Interviewer: The target is a DUF2187 domain-containing protein from Brevibacillus: MDIFYNTNFKERNGQITECEVQKFEHGVKTQSVTLKVGTICKMETSKRAESESQFREGTIEEFIRDNIGNPMWAAIRFFDTNRVMRVELITLI

The starting design is a 75-residue minibinder: MKFYPFDFLSKLSKNEKYVDIEYMIGKYAIKARVSKTGTITFEDDDTGKVLKTVKKKENENFEEVILRRLVRRNI

Structure prediction before any mutation:
């Protein structure tokens, strides 16, 4: 396995407040990022019918767990639309 | 926090038949429309085209269905 991701998190009253997303390559941690409620993220986006890339920014409002209780998604409110979208945590590293 | 099947649906008003949840998968925006019956329709958020429709089983977590169908499988 060449690439593996791990997440650590802190919580308060059952709500995740902070996540550390770690990327491992060939068993070695090569990247790590700490994300919190309130973190501003910049993400590249594109439309399926177009090749043109664009960037969107938003604020993390909460973290969403998977079926075993680990953080998997960041709920991000995007500045341009003021709508919340769920973004997979491993794409934010 | 615990996982609750259809927990998003508990917030529906009496006249709402579904909840829409928007995801950014890679570079693309995908809308998942989840019905009270457990039918999940995945739409391209830009074009409105239906990409896939699946039925969530009662014992499945909604996010796991999304992961399996959109993130780790082709759509």
């Amino acid at each position: 396995m060449d690439i593996f991701y791990n997440t650590n998190f802190k919580e308060r009253n059952g709500q995740i407040t902070e996540c550390e997303v770690q990327k491992f390559e060939h068993g070695v941690k090569t990247q790590s990022v700490t994300l919190k409620v309130g973190t501003i993220c910049k993400m590249e986006t594109s439309k399926r019918a177009e090749s043109e890339s664009q960037f969107r920014e938003g604020t993390i409002e909460e973290f969403i767990r998977d079926n075993i209780g680990n953080p998997m998604w960041a709920a991000i409110r995007f500045f341009d639309t003021n709508r919340v979208m769920r973004v997979e945590l491993i794409t934010l590293i | 926090m615990k996982f609750y099947p259809f927990d998003f649906l508990s917030k529906l008003s009496k006249n709402e038949k579904y909840v829409d949840i928007e995801y950014m998968i890679g570079k693309y925006a995908i809308k998942a429309r989840v019905s009270k019956t457990g039918t999940i329709t995945f739409e391209d958020d830009d074009t409105g085209k239906v990409l896939k429709t699946v039925k969530k089983k009662e014992n499945e977590n909604f996010e796991e269905v999304i992961l399996r169908r959109l993130v780790r499988r082709n759509i």

Where do they meet?

Designer: The binder's first strand pairs with a target strand, with binder Glu22 and Met24 forming backbone hydrogen bonds to target Arg86. Side chains along it reach target Trp73, Phe78, Arg83 and Met85, while the binder's loops and helix touch the surrounding surface. All structures and binding effects here are computed predictions, not experimental measurements.

Interviewer: Each step mutates the binder and is compared with the parent sequence, the best design so far. What about p.Phe8Tyr with p.Tyr28Gln?

Designer: Phe8 has no steady contact, and Tyr28 rests against target Ser46 and Lys47. Predicted binding is about the same, so the parent stays. Tyr8 makes no lasting contact and Gln28 only grazes Ser46, suggesting that the ring at 28 contributes little.

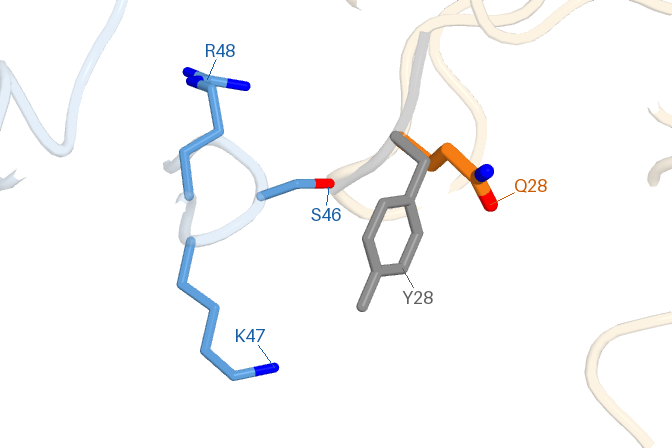
Binder p.Tyr28Gln, old side chain gray and new orange, with target Ser46, Lys47 and Arg48 in blue. Throughout, dashed lines are the polar contacts of just the one model drawn; the text follows the consensus of the predictions, so the two can differ.

Interviewer: And p.Pro5Gly with p.Ile21Val?

Designer: Pro5, in a loop, has no steady partner; Ile21, on the first strand, lies against target Arg86. Predicted binding is stronger, and both mutations carry forward. Val21 keeps that contact, while Gly5 brushes target Ile64, Arg65 and Asp66. A more flexible loop may approach more easily, though either mutation could be responsible.

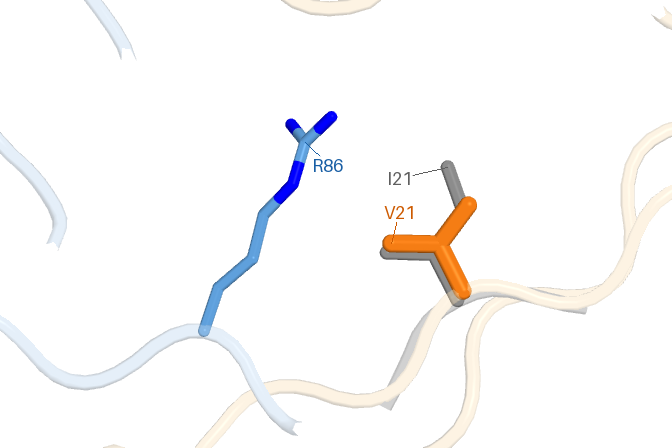
Binder p.Ile21Val beside target Arg86.

Interviewer: What happens with p.Ile25Tyr and p.Gly26Ile?

Designer: Ile25 packs against target Trp73, and Gly26, in the following loop, skims target Glu44 and Glu88. Predicted binding is far weaker, with no reliable placement of the binder. The added bulk may crowd the interface, or the turn may need glycine's backbone freedom.

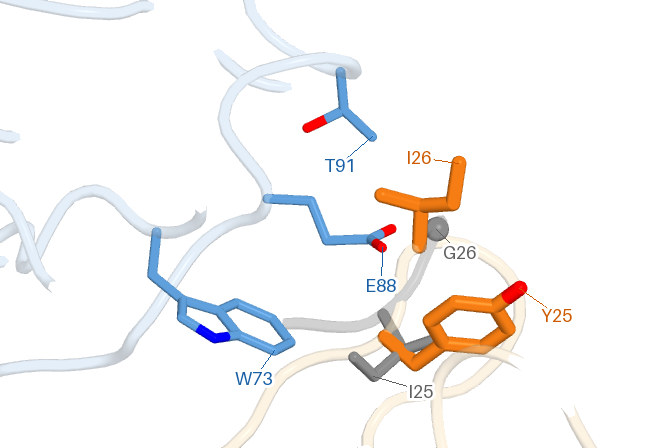
Binder p.Ile25Tyr and p.Gly26Ile, overlaid on the parent's pose, with target Trp73, Glu88 and Thr91.

Interviewer: How about p.Tyr23Thr with p.Ile25Val?

Designer: Both original strand residues touch target Trp73, and Tyr23 also packs against and hydrogen-bonds to target Arg86. The pair gives much weaker predicted binding. No dependable pose emerges, but shortening both side chains plausibly leaves the broad tryptophan ring poorly covered.

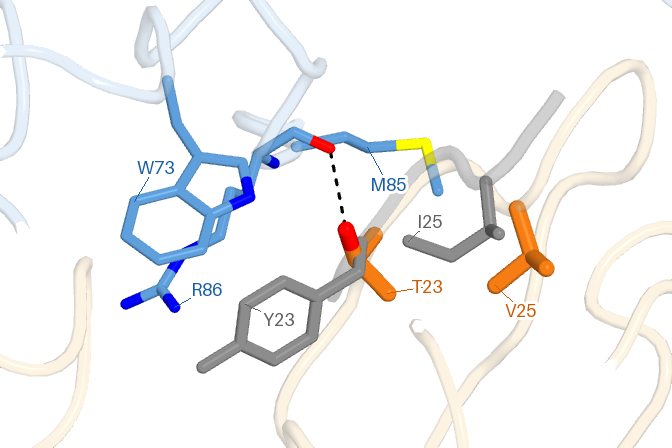
Binder p.Tyr23Thr and p.Ile25Val with target Trp73, Met85 and Arg86.

Interviewer: And p.Tyr23Val with p.Asp44Tyr?

Designer: Tyr23 has those same partners, while Asp44, on the third strand, forms a salt bridge with target Arg48. Predicted binding is far weaker, and the arrangement is uncertain. Valine suits strands but has neither ring nor hydroxyl, and Tyr44 lacks the negative charge, so either loss could matter.

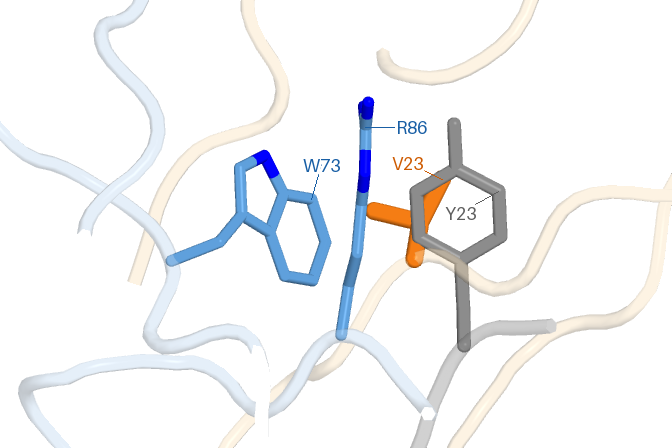
Binder p.Tyr23Val, overlaid on the parent's pose, with target Trp73 and Arg86.

Interviewer: What if p.Tyr23His accompanies p.Asp44Tyr?

Designer: The same contacts with target Trp73, Arg86 and Arg48 are involved. Again predicted binding is much weaker, without a trustworthy pose. Histidine's smaller ring may not replace tyrosine's, although the shared mutation at 44 could account for both results.

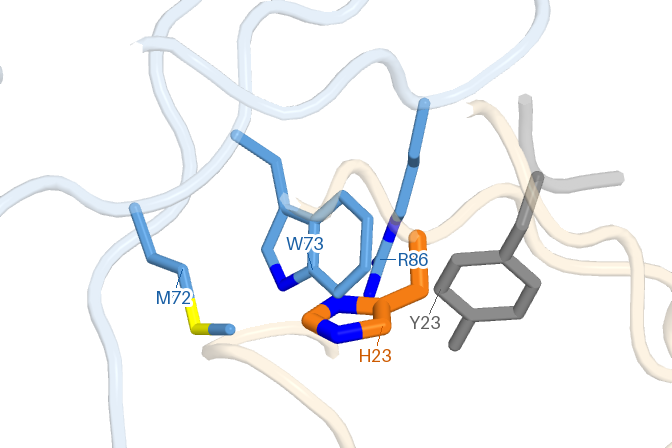
Binder p.Tyr23His, overlaid on the parent's pose, with target Met72, Trp73 and Arg86.

Interviewer: What do p.Gly5Glu and p.Lys31Asn do?

Designer: Gly5 lightly touches target Ile64, Arg65 and Asp66; Lys31, on the second strand, has no steady partner. Predicted binding is essentially unchanged, and neither mutation is kept. Neither new residue settles against the target, so both positions seem tolerant in this parent.

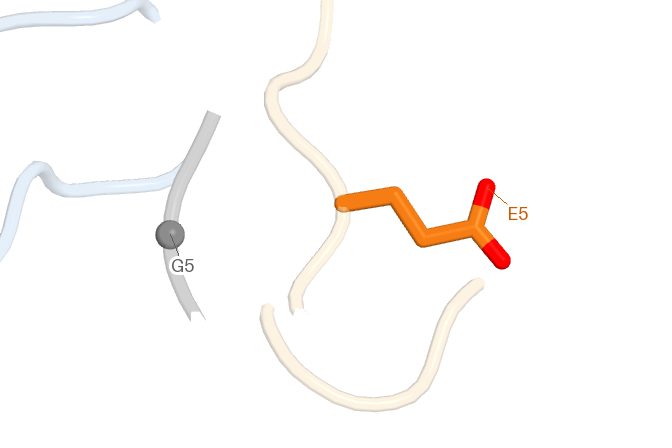
Binder p.Gly5Glu, with the parent overlaid on the new pose and no target residue close enough to draw.

Interviewer: Next, p.Phe6Asp with p.Leu67Tyr?

Designer: Loop residue Phe6 leans on target Arg86, and helix residue Leu67 on target Met72 and Trp73. This step makes predicted binding stronger and supplies the new parent sequence. Asp6 forms a salt bridge with Arg86, while Tyr67 packs against Met72. Pairing the arginine's charge is a plausible gain, but the two effects aren't separated.

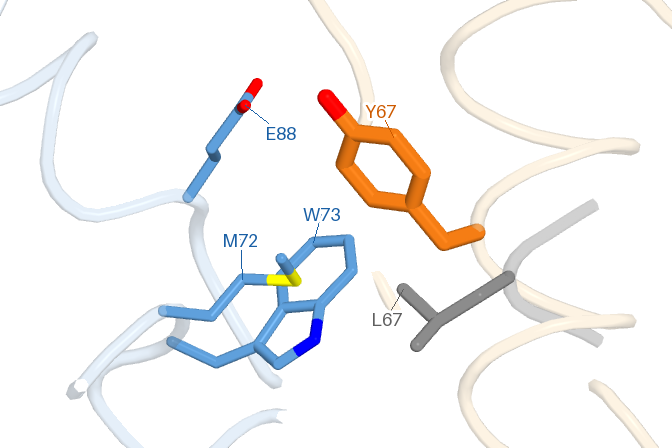
Binder p.Leu67Tyr with target Met72, Trp73 and Glu88.

Interviewer: And p.Phe8Gly with p.Glu63Trp?

Designer: In this parent, loop residue Phe8 rests on target Arg86, and Glu63, on the helix, grazes target Ile64 through Asn67. Predicted binding becomes far weaker. Trp63 packs against target Asp66, Asn67 and Met72, but Gly8 loses contact. Binder Asp6 also loses its salt bridge, and Gly5 a backbone hydrogen bond that the parent makes to Asp66. The new packing apparently cannot make up for a disturbed loop.

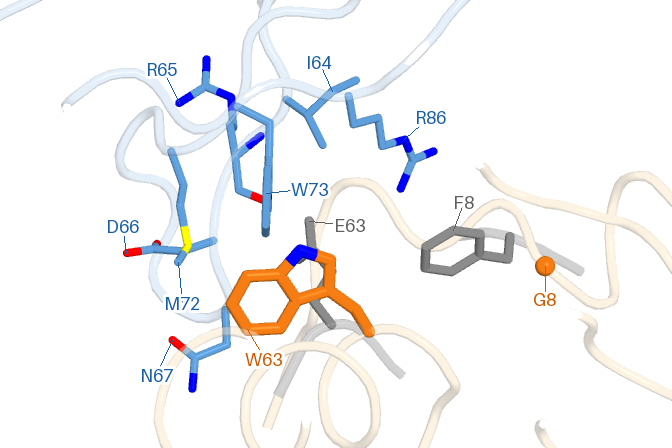
Binder p.Phe8Gly and p.Glu63Trp with target residues including Asp66, Asn67, Met72 and Arg86.

Interviewer: What about p.Glu22Arg with p.Asp45Asn?

Designer: Besides its backbone pairing, Glu22 forms a salt bridge with target Arg83 and touches target Met85; loop residue Asp45 only brushes both. Predicted binding is much weaker, and the binder has no convincing placement. Arginine facing Arg83 would turn attraction into repulsion, although removing the second acid may contribute.

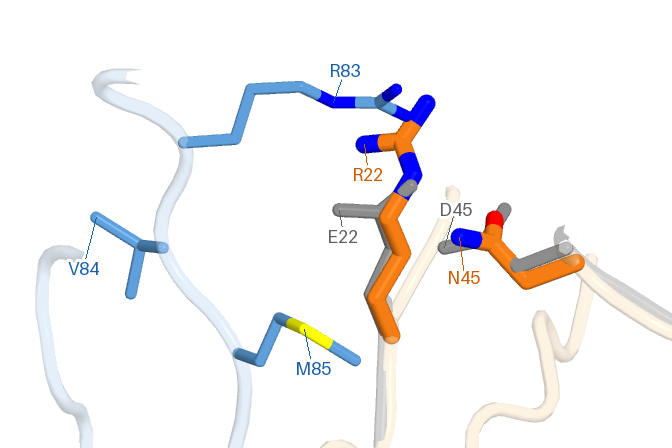
Binder p.Glu22Arg and p.Asp45Asn, overlaid on the parent's pose, with target Arg83, Val84 and Met85.

Interviewer: How do p.Phe8Val and p.Val21Ala fare?

Designer: Both original residues pack against target Arg86. The result is weaker predicted binding. The smaller replacements scarcely reach it, and binder Gly5 loses its bond to target Asp66. Arginine offers a hydrocarbon stem and a flat face as well as charge, and covering those probably helps.

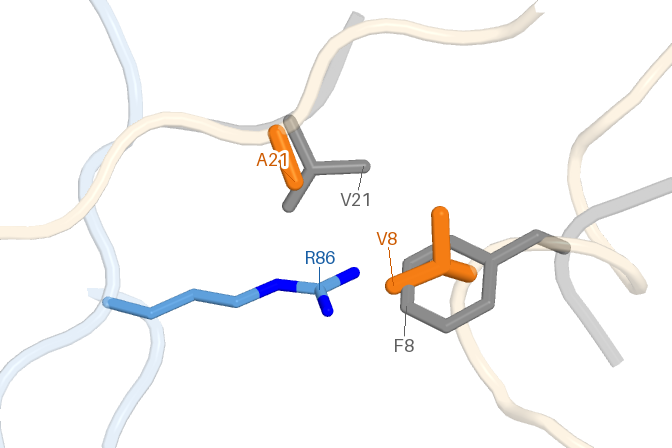
Binder p.Phe8Val and p.Val21Ala around target Arg86.

Interviewer: And p.Glu58Asp with p.Arg69Glu?

Designer: Neither Glu58, in a loop, nor Arg69, on the helix, steadily touches the target. Predicted binding is stronger, so both mutations join the parent sequence. The replacements make no steady contact either, and binder Lys27 loses a backbone hydrogen bond to target Ser46. The contacts don't explain this gain.

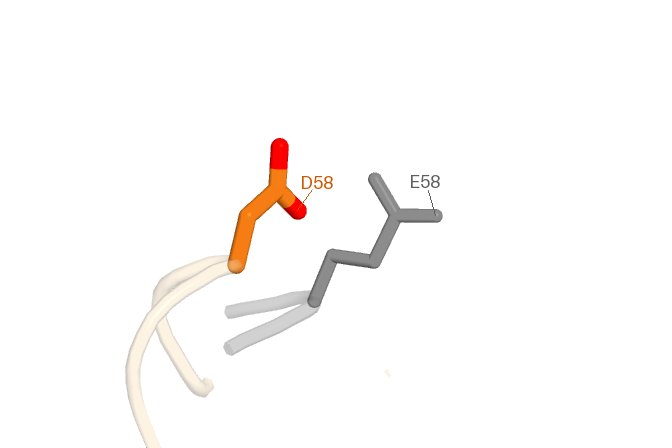
Binder p.Glu58Asp, with no target residue near enough to draw.

Interviewer: What follows from p.Gly5Val and p.Lys27Gly?

Designer: Gly5 bonds to the backbone of target Asp66, and loop residue Lys27 lies against target Ser46. Predicted binding is weaker, and the pose shifts. Val5 grazes target Arg86, Gly27 only skims target Glu44 through Ser46, and binder Tyr4 leaves target Asn67, Ile68 and Gly69 for Phe63 and Ile64. Branched valine may distort the loop, or the lysine may be missed; glutamate at 5 is tolerated in an earlier parent.

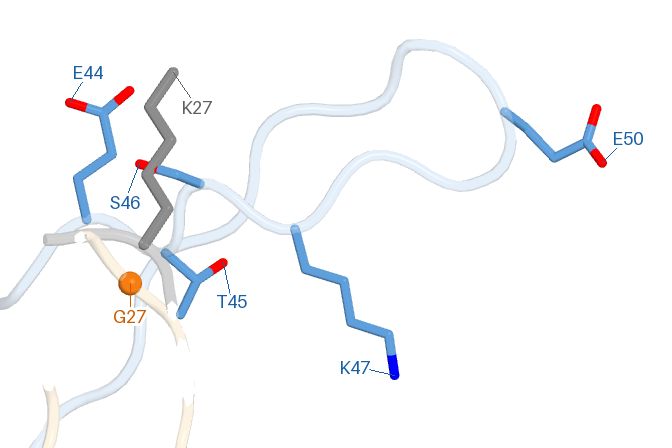
Binder p.Lys27Gly with target Glu44, Thr45, Ser46, Lys47 and Glu50.

Interviewer: And p.Asp6Tyr with p.Val21Trp?

Designer: Asp6 pairs with the charge of target Arg86, and Val21 packs against it. Here predicted binding is far weaker. Trp21 still touches Arg86, but Tyr6 hardly does, and binder Gly5 loses its backbone bond. Lost charge and added bulk may unsettle the loop, despite new salt bridges from binder Asp44 and Glu63.

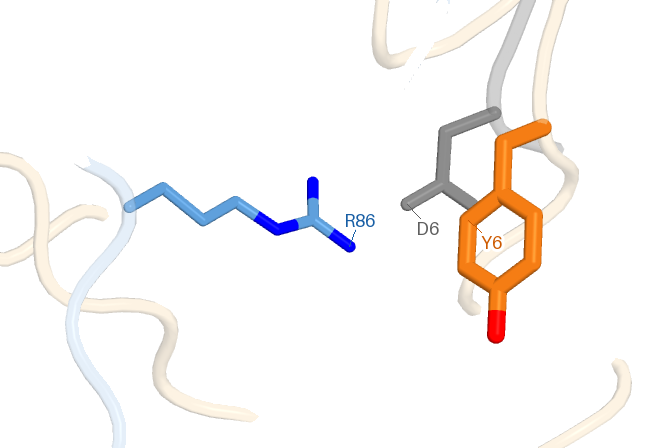
Binder p.Asp6Tyr beside target Arg86.

Interviewer: What about p.Tyr23Met with p.Asp46Trp?

Designer: Tyr23 spans target Trp73 and Arg86, while loop residue Asp46 touches target Lys47. Much weaker predicted binding follows, with no reliable pose. Flexible methionine cannot reproduce tyrosine's flat ring and hydroxyl, a possible cause, though the bulky Trp46 could also interfere.

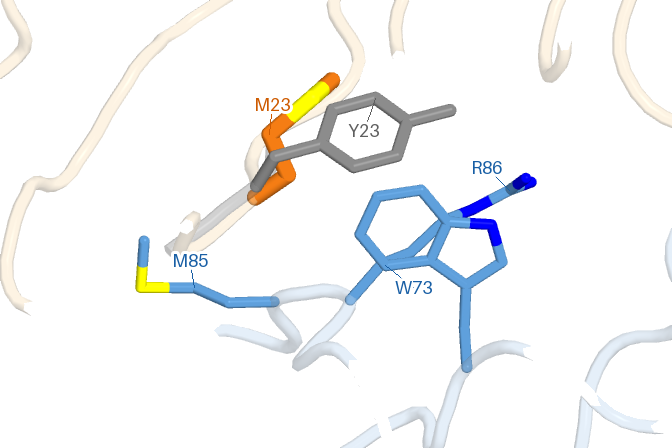
Binder p.Tyr23Met with target Trp73, Met85 and Arg86.

Interviewer: And p.Met24Gly with p.Glu63Ser?

Designer: Met24 nestles among target Thr45, Phe78 and Met85, and Glu63 now rests on target Asp66. Predicted binding comes out far weaker. Gly24 keeps the backbone bond to target Arg86 but none of the packing, Ser63 just brushes target Asn67, and binder Gly5 loses its bond. Strand pairing probably needs hydrophobic packing alongside it, though this step doesn't isolate position 24.

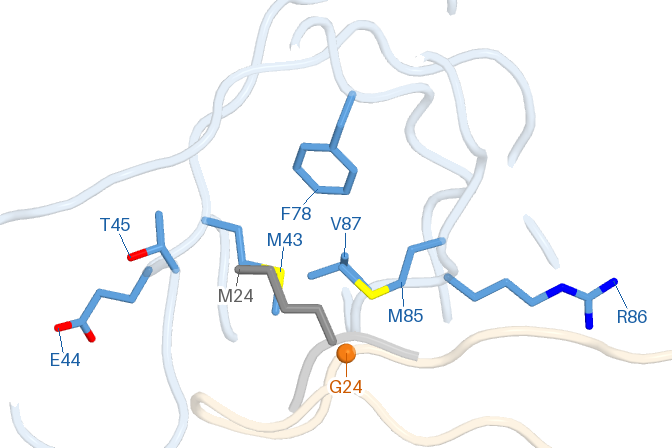
Binder p.Met24Gly with target residues including Thr45, Phe78, Met85 and Arg86.

Interviewer: How about p.Tyr4His with p.Tyr23Asp?

Designer: Loop residue Tyr4 lies along target Arg65, Asn67, Ile68 and Gly69, and Tyr23 against target Trp73 and Arg86. Predicted binding is much weaker, leaving the pose unresolved. Both replacements offer less packing surface, and burying aspartate beside Trp73 could be costly even with an arginine nearby.

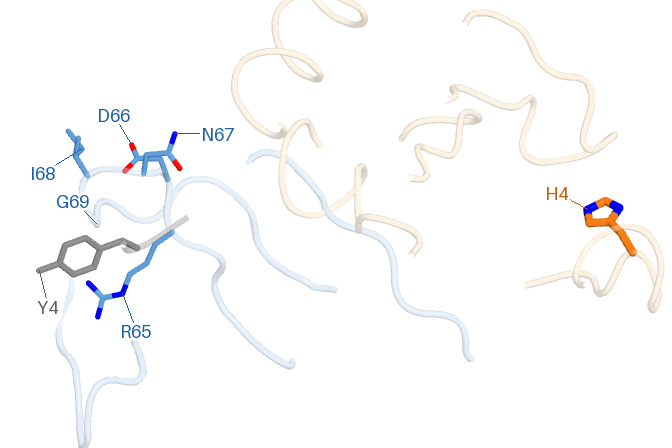
Binder p.Tyr4His, overlaid on the parent's pose, with target Arg65 through Gly69.

Interviewer: What do p.Asp6Leu and p.Tyr67Phe give?

Designer: Asp6 has its salt bridge to target Arg86, and Tyr67 touches target Met72. Together the mutations make predicted binding weaker. Phe67 still meets Met72, whereas Leu6 has no steady contact and binder Gly5 loses its backbone bond. Despite contacts gained elsewhere, the missing charge probably hurts, though tyrosine's hydroxyl may matter too.

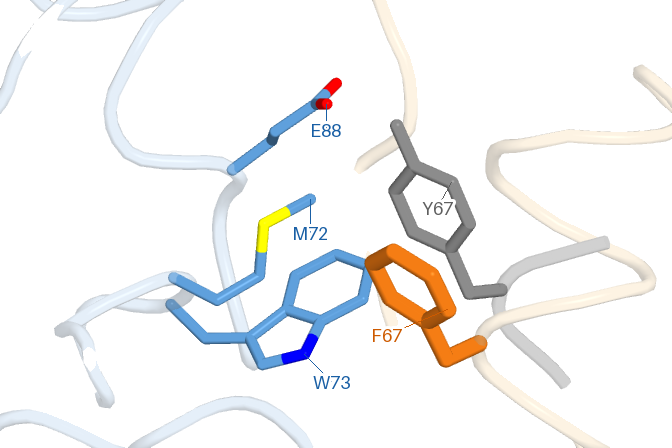
Binder p.Tyr67Phe with target Met72, Trp73 and Glu88.

Interviewer: And p.Asp6Glu with p.Asn61Ser?

Designer: Asp6 pairs with target Arg86, and loop residue Asn61 hydrogen-bonds to target Asn67. Predicted binding holds about level, so the parent stays. Glu6 and Ser61 preserve both interactions, suggesting that their chemistry matters more than exact length.

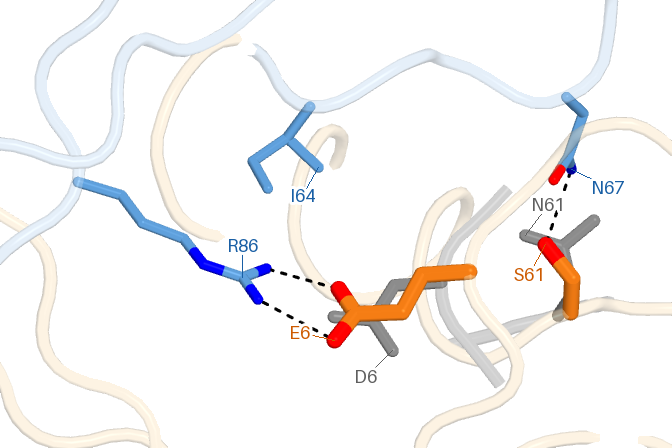
Binder p.Asp6Glu and p.Asn61Ser with target Ile64, Asn67 and Arg86.

Interviewer: Which design ranks best overall?

Designer: The one carrying p.Pro5Gly, p.Phe6Asp, p.Ile21Val, p.Glu58Asp, p.Leu67Tyr and p.Arg69Glu, whose predicted binding is far stronger than the starting design's, with a confidently modelled interface. Its sequence is: MKFYGDDFLSKLSKNEKYVDVEYMIGKYAIKARVSKTGTITFEDDDTGKVLKTVKKKDNENFEEVIYRELVRRNI

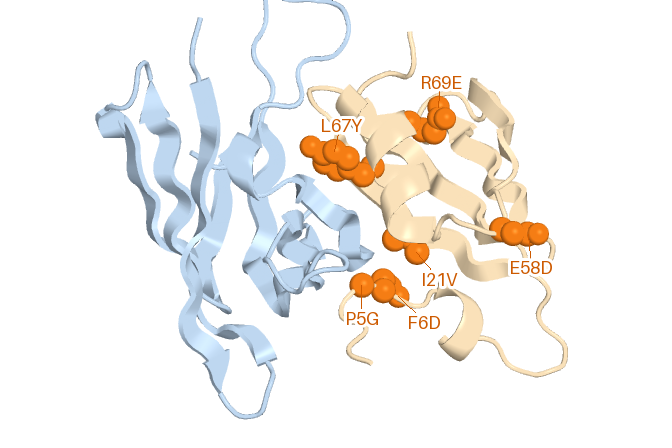
The final complex, target pale blue and binder pale orange, with side chains that differ from the start as orange spheres.

Interviewer: So what does this target want from a binder?

Designer: The predictions favor a strand paired with the backbone of target Arg86. Along it, they favor a medium hydrophobic residue at 21, an acid at 22 facing target Arg83, tyrosine at 23 across target Trp73 and Arg86, methionine at 24 against target Phe78 and Met85, and isoleucine at 25 on Trp73, followed by glycine.

Around that strand, they favor binder Tyr4 against the target's Asn67 loop, a Gly5 backbone that reaches target Asp66, either acid at 6 for Arg86, and an aromatic residue at 8. A small hydrogen-bonding residue suits binder position 61, and tyrosine at 67 covers target Met72.

They disfavor replacing binder Tyr23, placing a positive charge at 22, removing the acid at 6, stripping side chains from 8, 21 or 24, and adding bulk at 21, 25, 26 or 63. Because the mutations come in pairs, each single-position preference remains an inference.